# Side-chain chemistry of a minibinder against a Neisseria polyketide cyclase

The chosen site on this Neisseria polyketide cyclase posed a problem of mixed chemistry. A helical stretch rich in leucine, isoleucine and alanine lay near charged and polar groups, so a binder had to cover a greasy surface while accommodating its polar neighbours.

Target sequence, possibly a single domain: MLHLIGLMLPQTRRLSKTTIFDAPIDRVYQTITDNQHWQYRSSLDNLQIVSQEKDKEIWLETTGKITIRFITVEKREPDYYAFKMEHQLFHGTWTAELEAISANRTLFTATENIRYKNPIIRLIAYALMDLDTAMQTYQDDLDKELRRRQTTSTSDFSDDQLP

Starting binder, with 71 residues and three helices: MSEKEESNIRFFYAMDVMDNPPSPEDKLDAMYELRDGAKERIGKGEYAEEAYEAIKQEIREFKEEQAALAQ

The predicted pose of the binder on its target:
Amino acid sequence: MLHLIGLMLPQTRRLSKTTIFDAPIDRVYQTITDNQHWQYRSSLDNLQIVSQEKDKEIWLETTGKITIRFITVEKREPDYYAFKMEHQLFHGTWTAELEAISANRTLFTATENIRYKNPIIRLIAYALMDLDTAMQTYQDDLDKELRRRQTTSTSDFSDDQLP
Amino acid sequence: MSEKEESNIRFFYAMDVMDNPPSPEDKLDAMYELRDGAKERIGKGEYAEEAYEAIKQEIREFKEEQAALAQ
């Protein structure tokens, strides 16, 4: 009976979140594709690069004891970036779509699409895993990092801010 | 840390242990973590009561399997 509820749940969870960053589109793109400087992401304990072939990067992200394998799907500088995630219990895709609103403002839309491989795992994931909060944390971390990188580049002078 | 962020961390930790448990005791501990996490979310989110009941059943079945192996 209880596994029947898991069978009725959608196999795929999809969520999109949109925000505006006060940063040029090229800076946003370079930041989200930079696996070498990942430490701004508060959800990660480690990131290990496995392969850096152009346009097919492979890396591992670790939080606590869980490690997830990621593979670049597409990089279309400066406005599109996609990768997939692989794990024994679930797999998914993540995409970012970027649009320059102005020279120093970027519209950012991330979409995450996760499939859980069995009905029990689906039920538990829908009950315990708050995807919206996880995606919001990523975007908040990214906003903070973009502001930090902008401040570092302008630290030679007074408190004047970029337009 | 928010209650939802704690739940997410608990979920990922427990799922990883469940997938590749170092021992039967570690697997059982992971099931308890999932059970407790689901219980804490009853009334606060969808499917928490259903997940709680499902995890309790998995624990019972696992304990029965372990008891049978000890015979």
């Amino acid at each position: 009976m209880l596994h029947l509820i898991g069978l009725m749940l959608p196999q795929t969870r999809r969520l999109s979140k949109t925000t505006i960053f006060d940063a040029p589109i090229d800076r946003v793109y370079q930041t989200i594709t930079d696996n070498q400087h990942w430490q701004y992401r508060s959800s990660l304990d480690n990131l290990q690069i496995v392969s850096q072939e152009k346009d097919k990067e492979i890396w591992l992200e670790t939080t606590g004891k869980i490690t997830i394998r990621f593979i670049t799907v597409e990089k279309r500088e400066p406005d599109y970036y996609a990768f997939k995630m692989e794990h024994q219990l679930f797999h998914g895709t993540w995409t970012a779509e970027l649009e320059a609103i102005s020279a120093n403002r970027t519209l950012f839309t991330a979409t995450e699409n996760i499939r859980y491989k069995n009905p029990i795992i689906r039920l538990i994931a829908y009950a315990l895993m708050d995807l919206d909060t996880a995606m919001q944390t990523y975007q908040d971390d990214l906003d903070k990092e973009l502001r930090r990188r902008q401040t570092t580049s302008t630290s030679d002078f007074s408190d004047d801010q970029l337009p | 840390m928010s209650e939802k962020e704690e739940s997410n961390i608990r979920f990922f930790y427990a799922m990883d242990v469940m997938d590749n448990p170092p021992s039967p005791e570690d697997k059982l501990d992971a099931m308890y973590e999932l059970r407790d996490g689901a219980k804490e979310r009853i009334g606060k989110g969808e499917y928490a009561e259903e997940a709680y009941e499902a995890i309790k059943q998995e624990i019972r079945e696992f304990k029965e399997e372990q008891a049978a192996l000890a015979q």

All structures and binding effects described here, however plausible, were computed rather than measured. Each round made one swap in the parent sequence, meaning the best design up to that point.

## Round 1: E5M

Binder E5, in helix 1, only grazed target T133 and T137. Given E5M, predicted binding dropped. No reliable pose emerged, and the glutamate's faint contacts did not explain the loss.

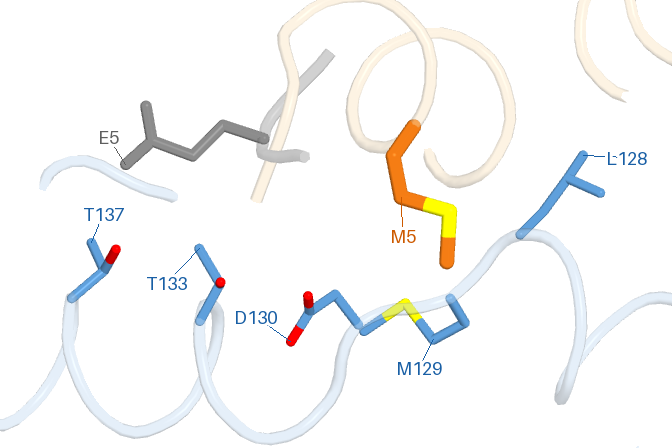
E5M laid onto the parent's pose near target T133 and T137, with the old side chain gray, the new one orange and target residues blue. Throughout, dashed lines are the polar contacts of just the one model drawn; the text counts only contacts that most of the models share.

## Round 2: K4R

Binder K4, in helix 1, packed against target D130 and T133 and formed a salt bridge with D130. With K4R in place, the binder was predicted to roughly match the parent sequence. The pose shifted, and arginine lay against target T133 and T137, hydrogen-bonding to the latter. Binder N8 lost its hold on target D130, while binder R10, M18 and L34 gained packing, so the changes may have cancelled.

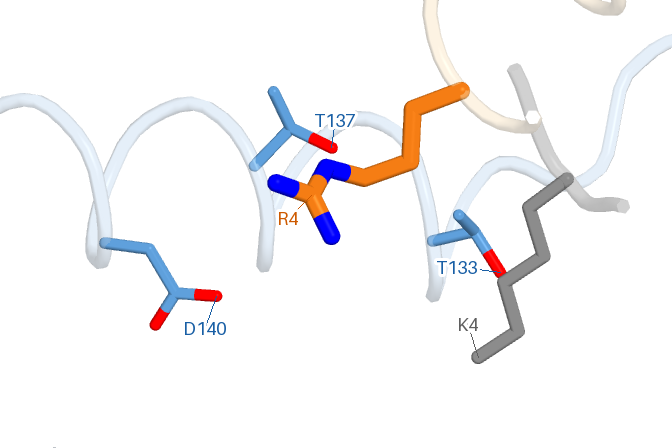
K4R near target T133, T137 and D140, with the old binder laid onto the new pose.

## Round 3: F11R

Binder F11, in helix 1, sat against target I124, A125, L128 and M129. Predicted binding after F11R was far weaker. The variant had no dependable pose, probably because this nonpolar patch could not compensate a charged guanidinium group for lost water.

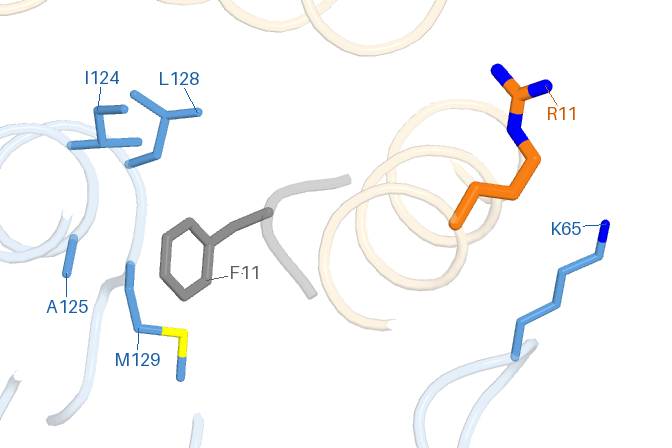
F11R laid onto the parent's pose beside target I124, A125, L128 and M129.

## Round 4: E50I

Binder E50, in helix 3, rested on target I5 and L123. The E50I mutant showed diminished binding in the prediction. Isoleucine kept the contact with target I5 but lost L123. Although more hydrophobic, its branched chain perhaps lacked the reach to span both.

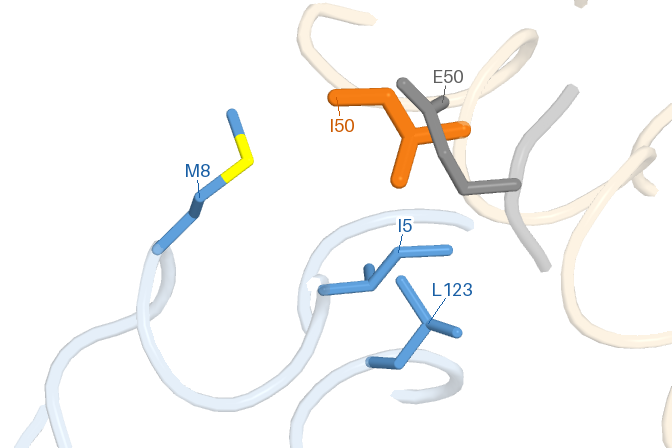
E50I with target I5, M8 and L123.

## Round 5: A48S

Binder A48, in helix 3, made only marginal contact with target A127. Predicted affinity for A48S was severely compromised, and no convincing complex formed. So slight a contact did not explain this, although serine's lower helix propensity may have unsettled the binder.

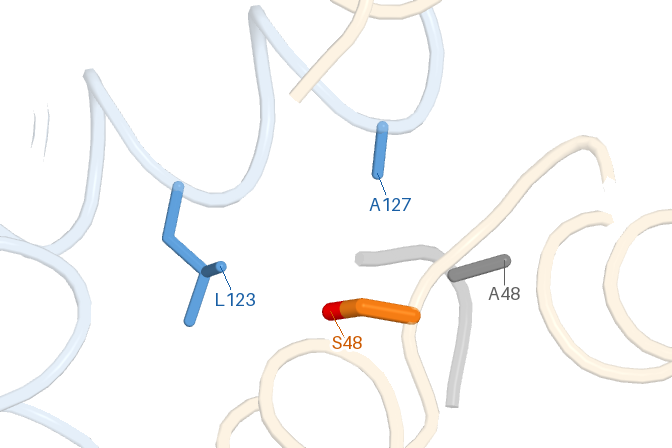
A48S laid onto the parent's pose near target L123 and A127.

## Round 6: Y47K

Binder Y47, in the loop before helix 3, covered target I5, L9 and L123. When Y47K was introduced, the modelled complex was much weaker. Its pose was uncertain. A slender, charged lysine was presumably a poor substitute for a broad ring over these aliphatic side chains.

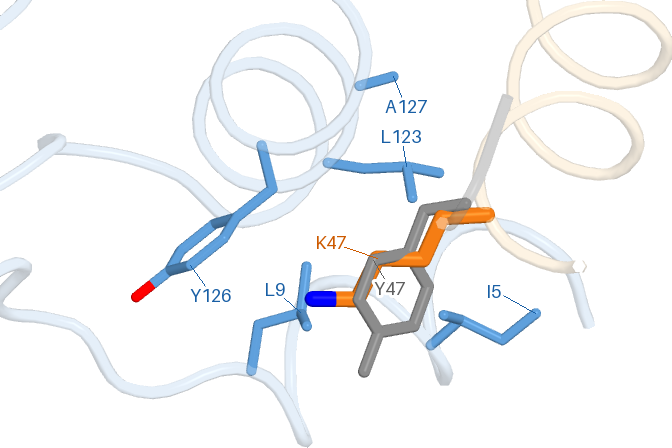
Y47K laid onto the parent's pose among target I5, L9, L123, Y126 and A127.

## Round 7: F11H

This swap returned to binder F11, which lay on target I124, A125, L128 and M129. Given F11H, computed binding fell steeply, leaving no trustworthy pose. Aromaticity alone seemed insufficient, as histidine's ring is smaller and more polar.

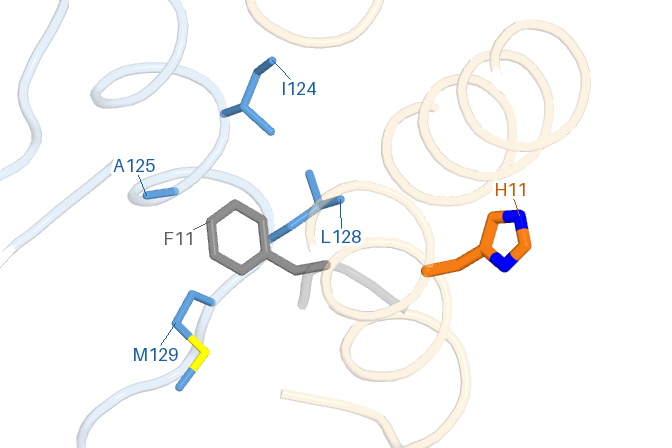
F11H laid onto the parent's pose beside target I124, A125, L128 and M129.

## Round 8: E46V

Binder E46, a loop residue, brushed target Y126 and A127. With E46V, the binder was expected to perform about as well as the parent sequence. Valine remained just as peripheral, probably burying too little surface to matter. Elsewhere, binder E61 gained a hydrogen bond to the backbone of target M1.

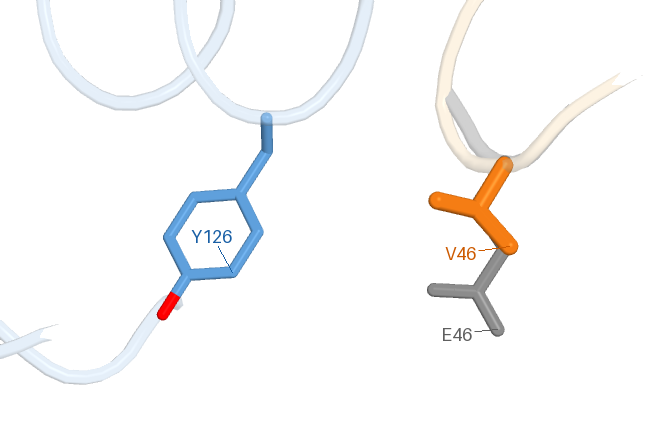
E46V beside target Y126.

## Round 9: Y13F

Binder Y13, in helix 1, leaned on target K65. Predicted binding after Y13F was far weaker, with no well-defined pose. The swap removed only a hydroxyl, which suggested that this group mattered, but the parent's packing contact did not reveal why.

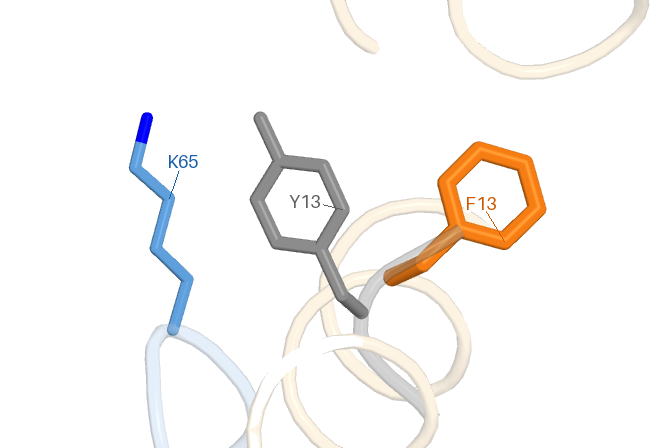
Y13F laid onto the parent's pose beside target K65.

## Round 10: G37A

Binder G37, in helix 2, scarcely reached target L128. The G37A mutant showed enhanced predicted binding and became the parent sequence. The new methyl packed against target L128, and binder Y47 gained contact with target A127, although binder R41 lost its hydrogen bond to that residue's backbone. Alanine probably filled a small gap and may also have steadied the helix.

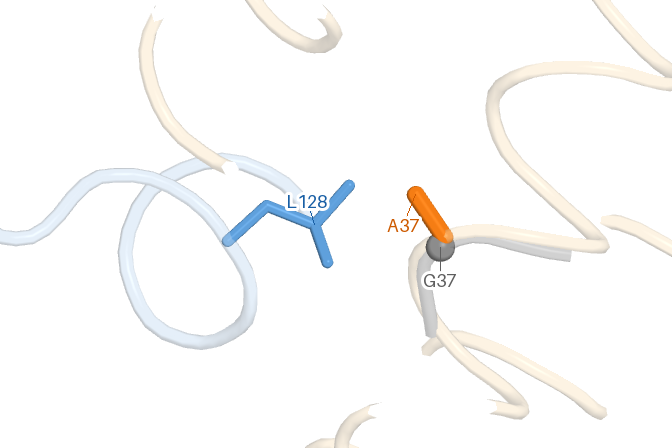
G37A beside target L128.

## Round 11: R41K

In the new parent, binder R41 of helix 2 only skimmed target A127 and L128. Predicted affinity for R41K was essentially unaltered. Lysine kept the charge and the same light contacts. Small gains and losses elsewhere, mostly along helix 1, apparently balanced.

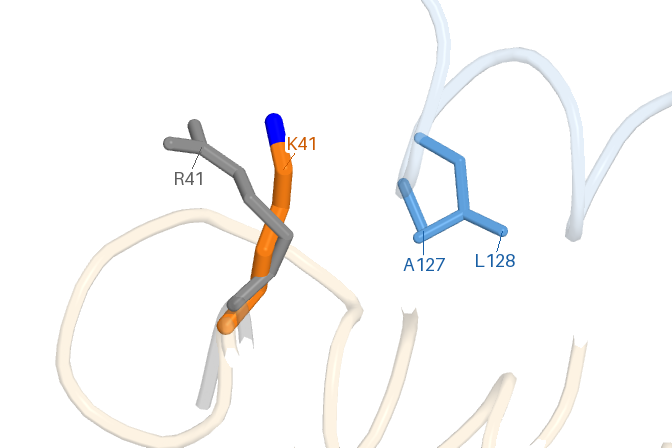
R41K near target A127 and L128.

## Round 12: E58Q

Binder E58, in helix 3, hydrogen-bonded to target H3 and packed against I120. When E58Q was introduced, the modelled complex was about as tight as before. Glutamine kept the packing but lost the hydrogen bond, suggesting that neither that bond nor the charge contributed much.

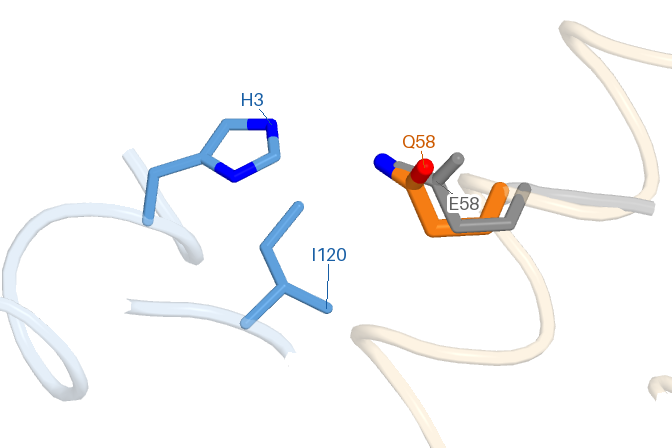
E58Q with target H3 and I120.

## Round 13: A54R

Binder A54, in helix 3, lay just within reach of target H3 and L123. Given A54R, predicted binding stayed roughly level. Arginine packed against target H3, I120 and L123, while binder E58 lost its hydrogen bond to H3. The cost of ordering a long, charged chain may have offset the extra contact.

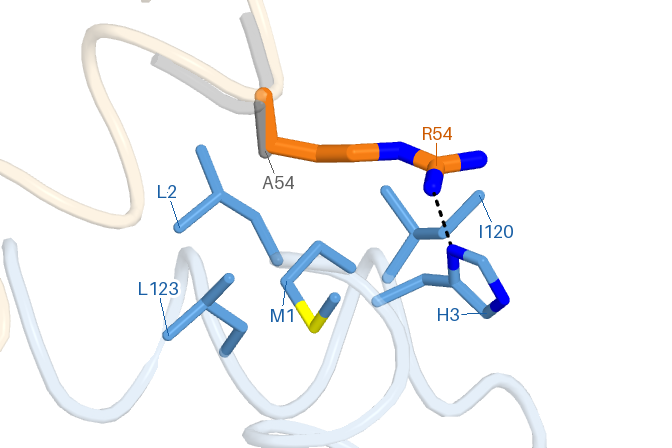
A54R near target H3, I120 and L123.

## Round 14: F11W

Binder F11 still lay against target I124, A125, L128 and M129. With F11W in place, the binder was predicted to outperform the parent sequence by a wide margin, and the swap was carried forward alongside G37A.

Tryptophan itself packed only on target L128. Elsewhere, binder E5 gained contact with target T137, and binder I9 with target T63 and I66. Binder K4 and M15 lost packing on target D130 and L89, respectively, and binder S7 lost its hydrogen bond to the target's L128 backbone. These exchanges did not clearly explain so large a gain, but the broader, mostly nonpolar ring may have seated helix 1 more favourably.

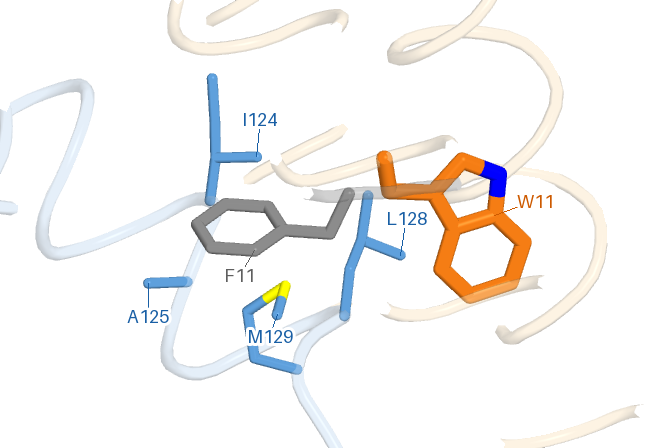
F11W with target I124, A125, L128 and M129.

## Round 15: W11N

Binder W11 now rested on target L128. Predicted binding after W11N was much weaker, and the binder could not be placed reliably. A small polar amide presumably left the leucine uncovered. Together with arginine and histidine, it pointed to a need for a large hydrophobic ring here.

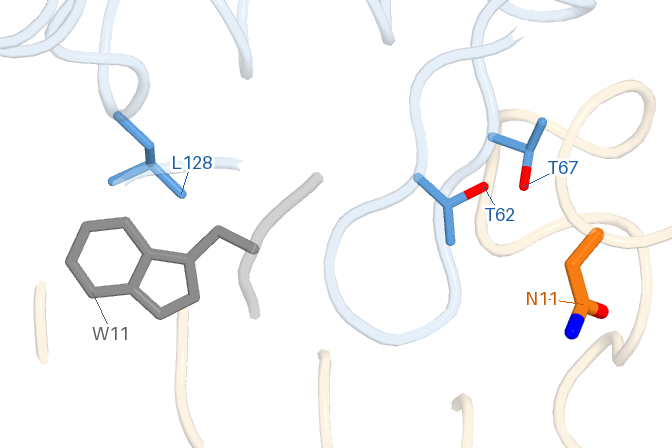
W11N laid onto the parent's pose with target T62, T67 and L128.

## Round 16: E65D

Binder E65, in helix 3, had no persistent contact with the target. The E65D mutant largely preserved predicted binding. Aspartate also stayed clear, so shortening this acidic side chain probably changed little at the interface.

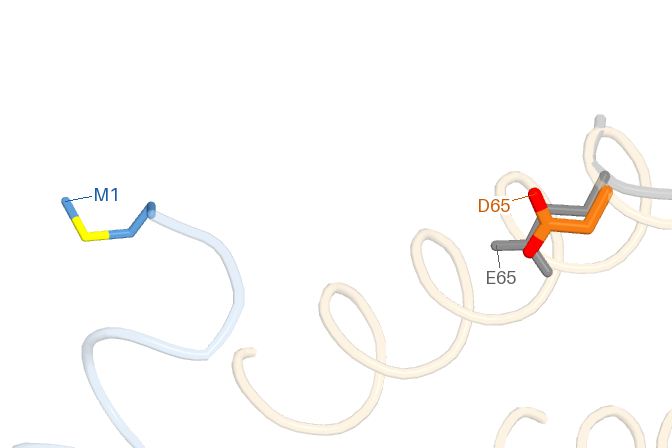
E65D with target M1.

## Round 17: K4N

Binder K4 by this stage packed only against target T133. Predicted affinity for K4N was effectively unaltered. Asparagine kept that contact, although binder M18 lost its packing on target I120. As in round 2, lysine itself appeared dispensable.

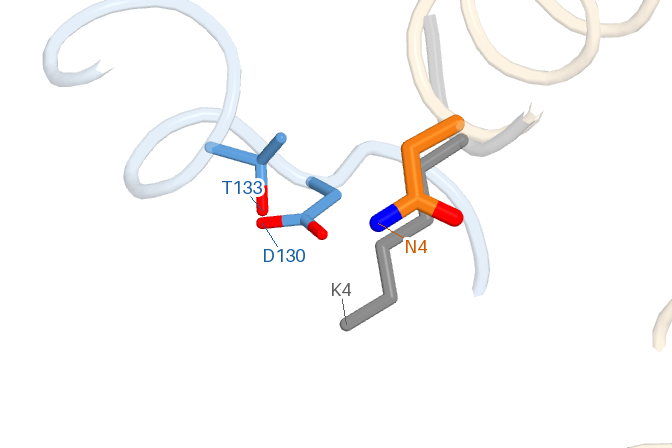
K4N near target D130 and T133.

## What the predictions favoured at this site

The best design came from round 14, carried G37A and F11W, and was predicted to bind far better than the starting binder, with a confidently modelled interface.

Final sequence: MSEKEESNIRWFYAMDVMDNPPSPEDKLDAMYELRDAAKERIGKGEYAEEAYEAIKQEIREFKEEQAALAQ

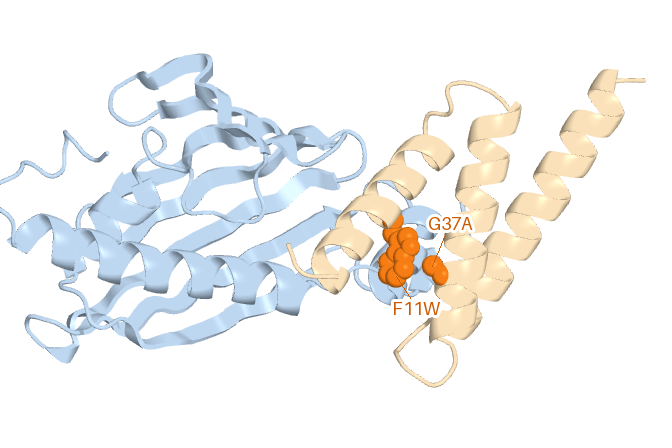
The final complex, with the target pale blue, the binder pale orange and the G37A and F11W side chains as orange spheres.

Both retained swaps placed nonpolar surface against target L128. The predictions favoured a large hydrophobic ring at binder position 11, with tryptophan ahead of phenylalanine, and alanine over glycine at 37. They also favoured keeping binder Y47 over target L9, L123, Y126 and A127, binder Y13 beside target K65, and binder E50 across target I5 and L123.

Other contacts in the final model went untested. Binder F12 packed against target I66, H87, L89, F90 and M129, while binder M15, M18, L34 and I55 surrounded target I124. Binder N8, D16 and D19 hydrogen-bonded to the target's D130 backbone, Q88 and N118, respectively.

Binder positions 4, 41, 46, 54, 58 and 65 tolerated the swaps tried, without clear predicted gain. The predictions disfavoured charged or small polar side chains at 11, lysine at 47, serine at 48 and removal of the hydroxyl at 13. They also argued against adding hydrophobicity indiscriminately, since methionine at 5 and isoleucine at 50 both fared worse than glutamate.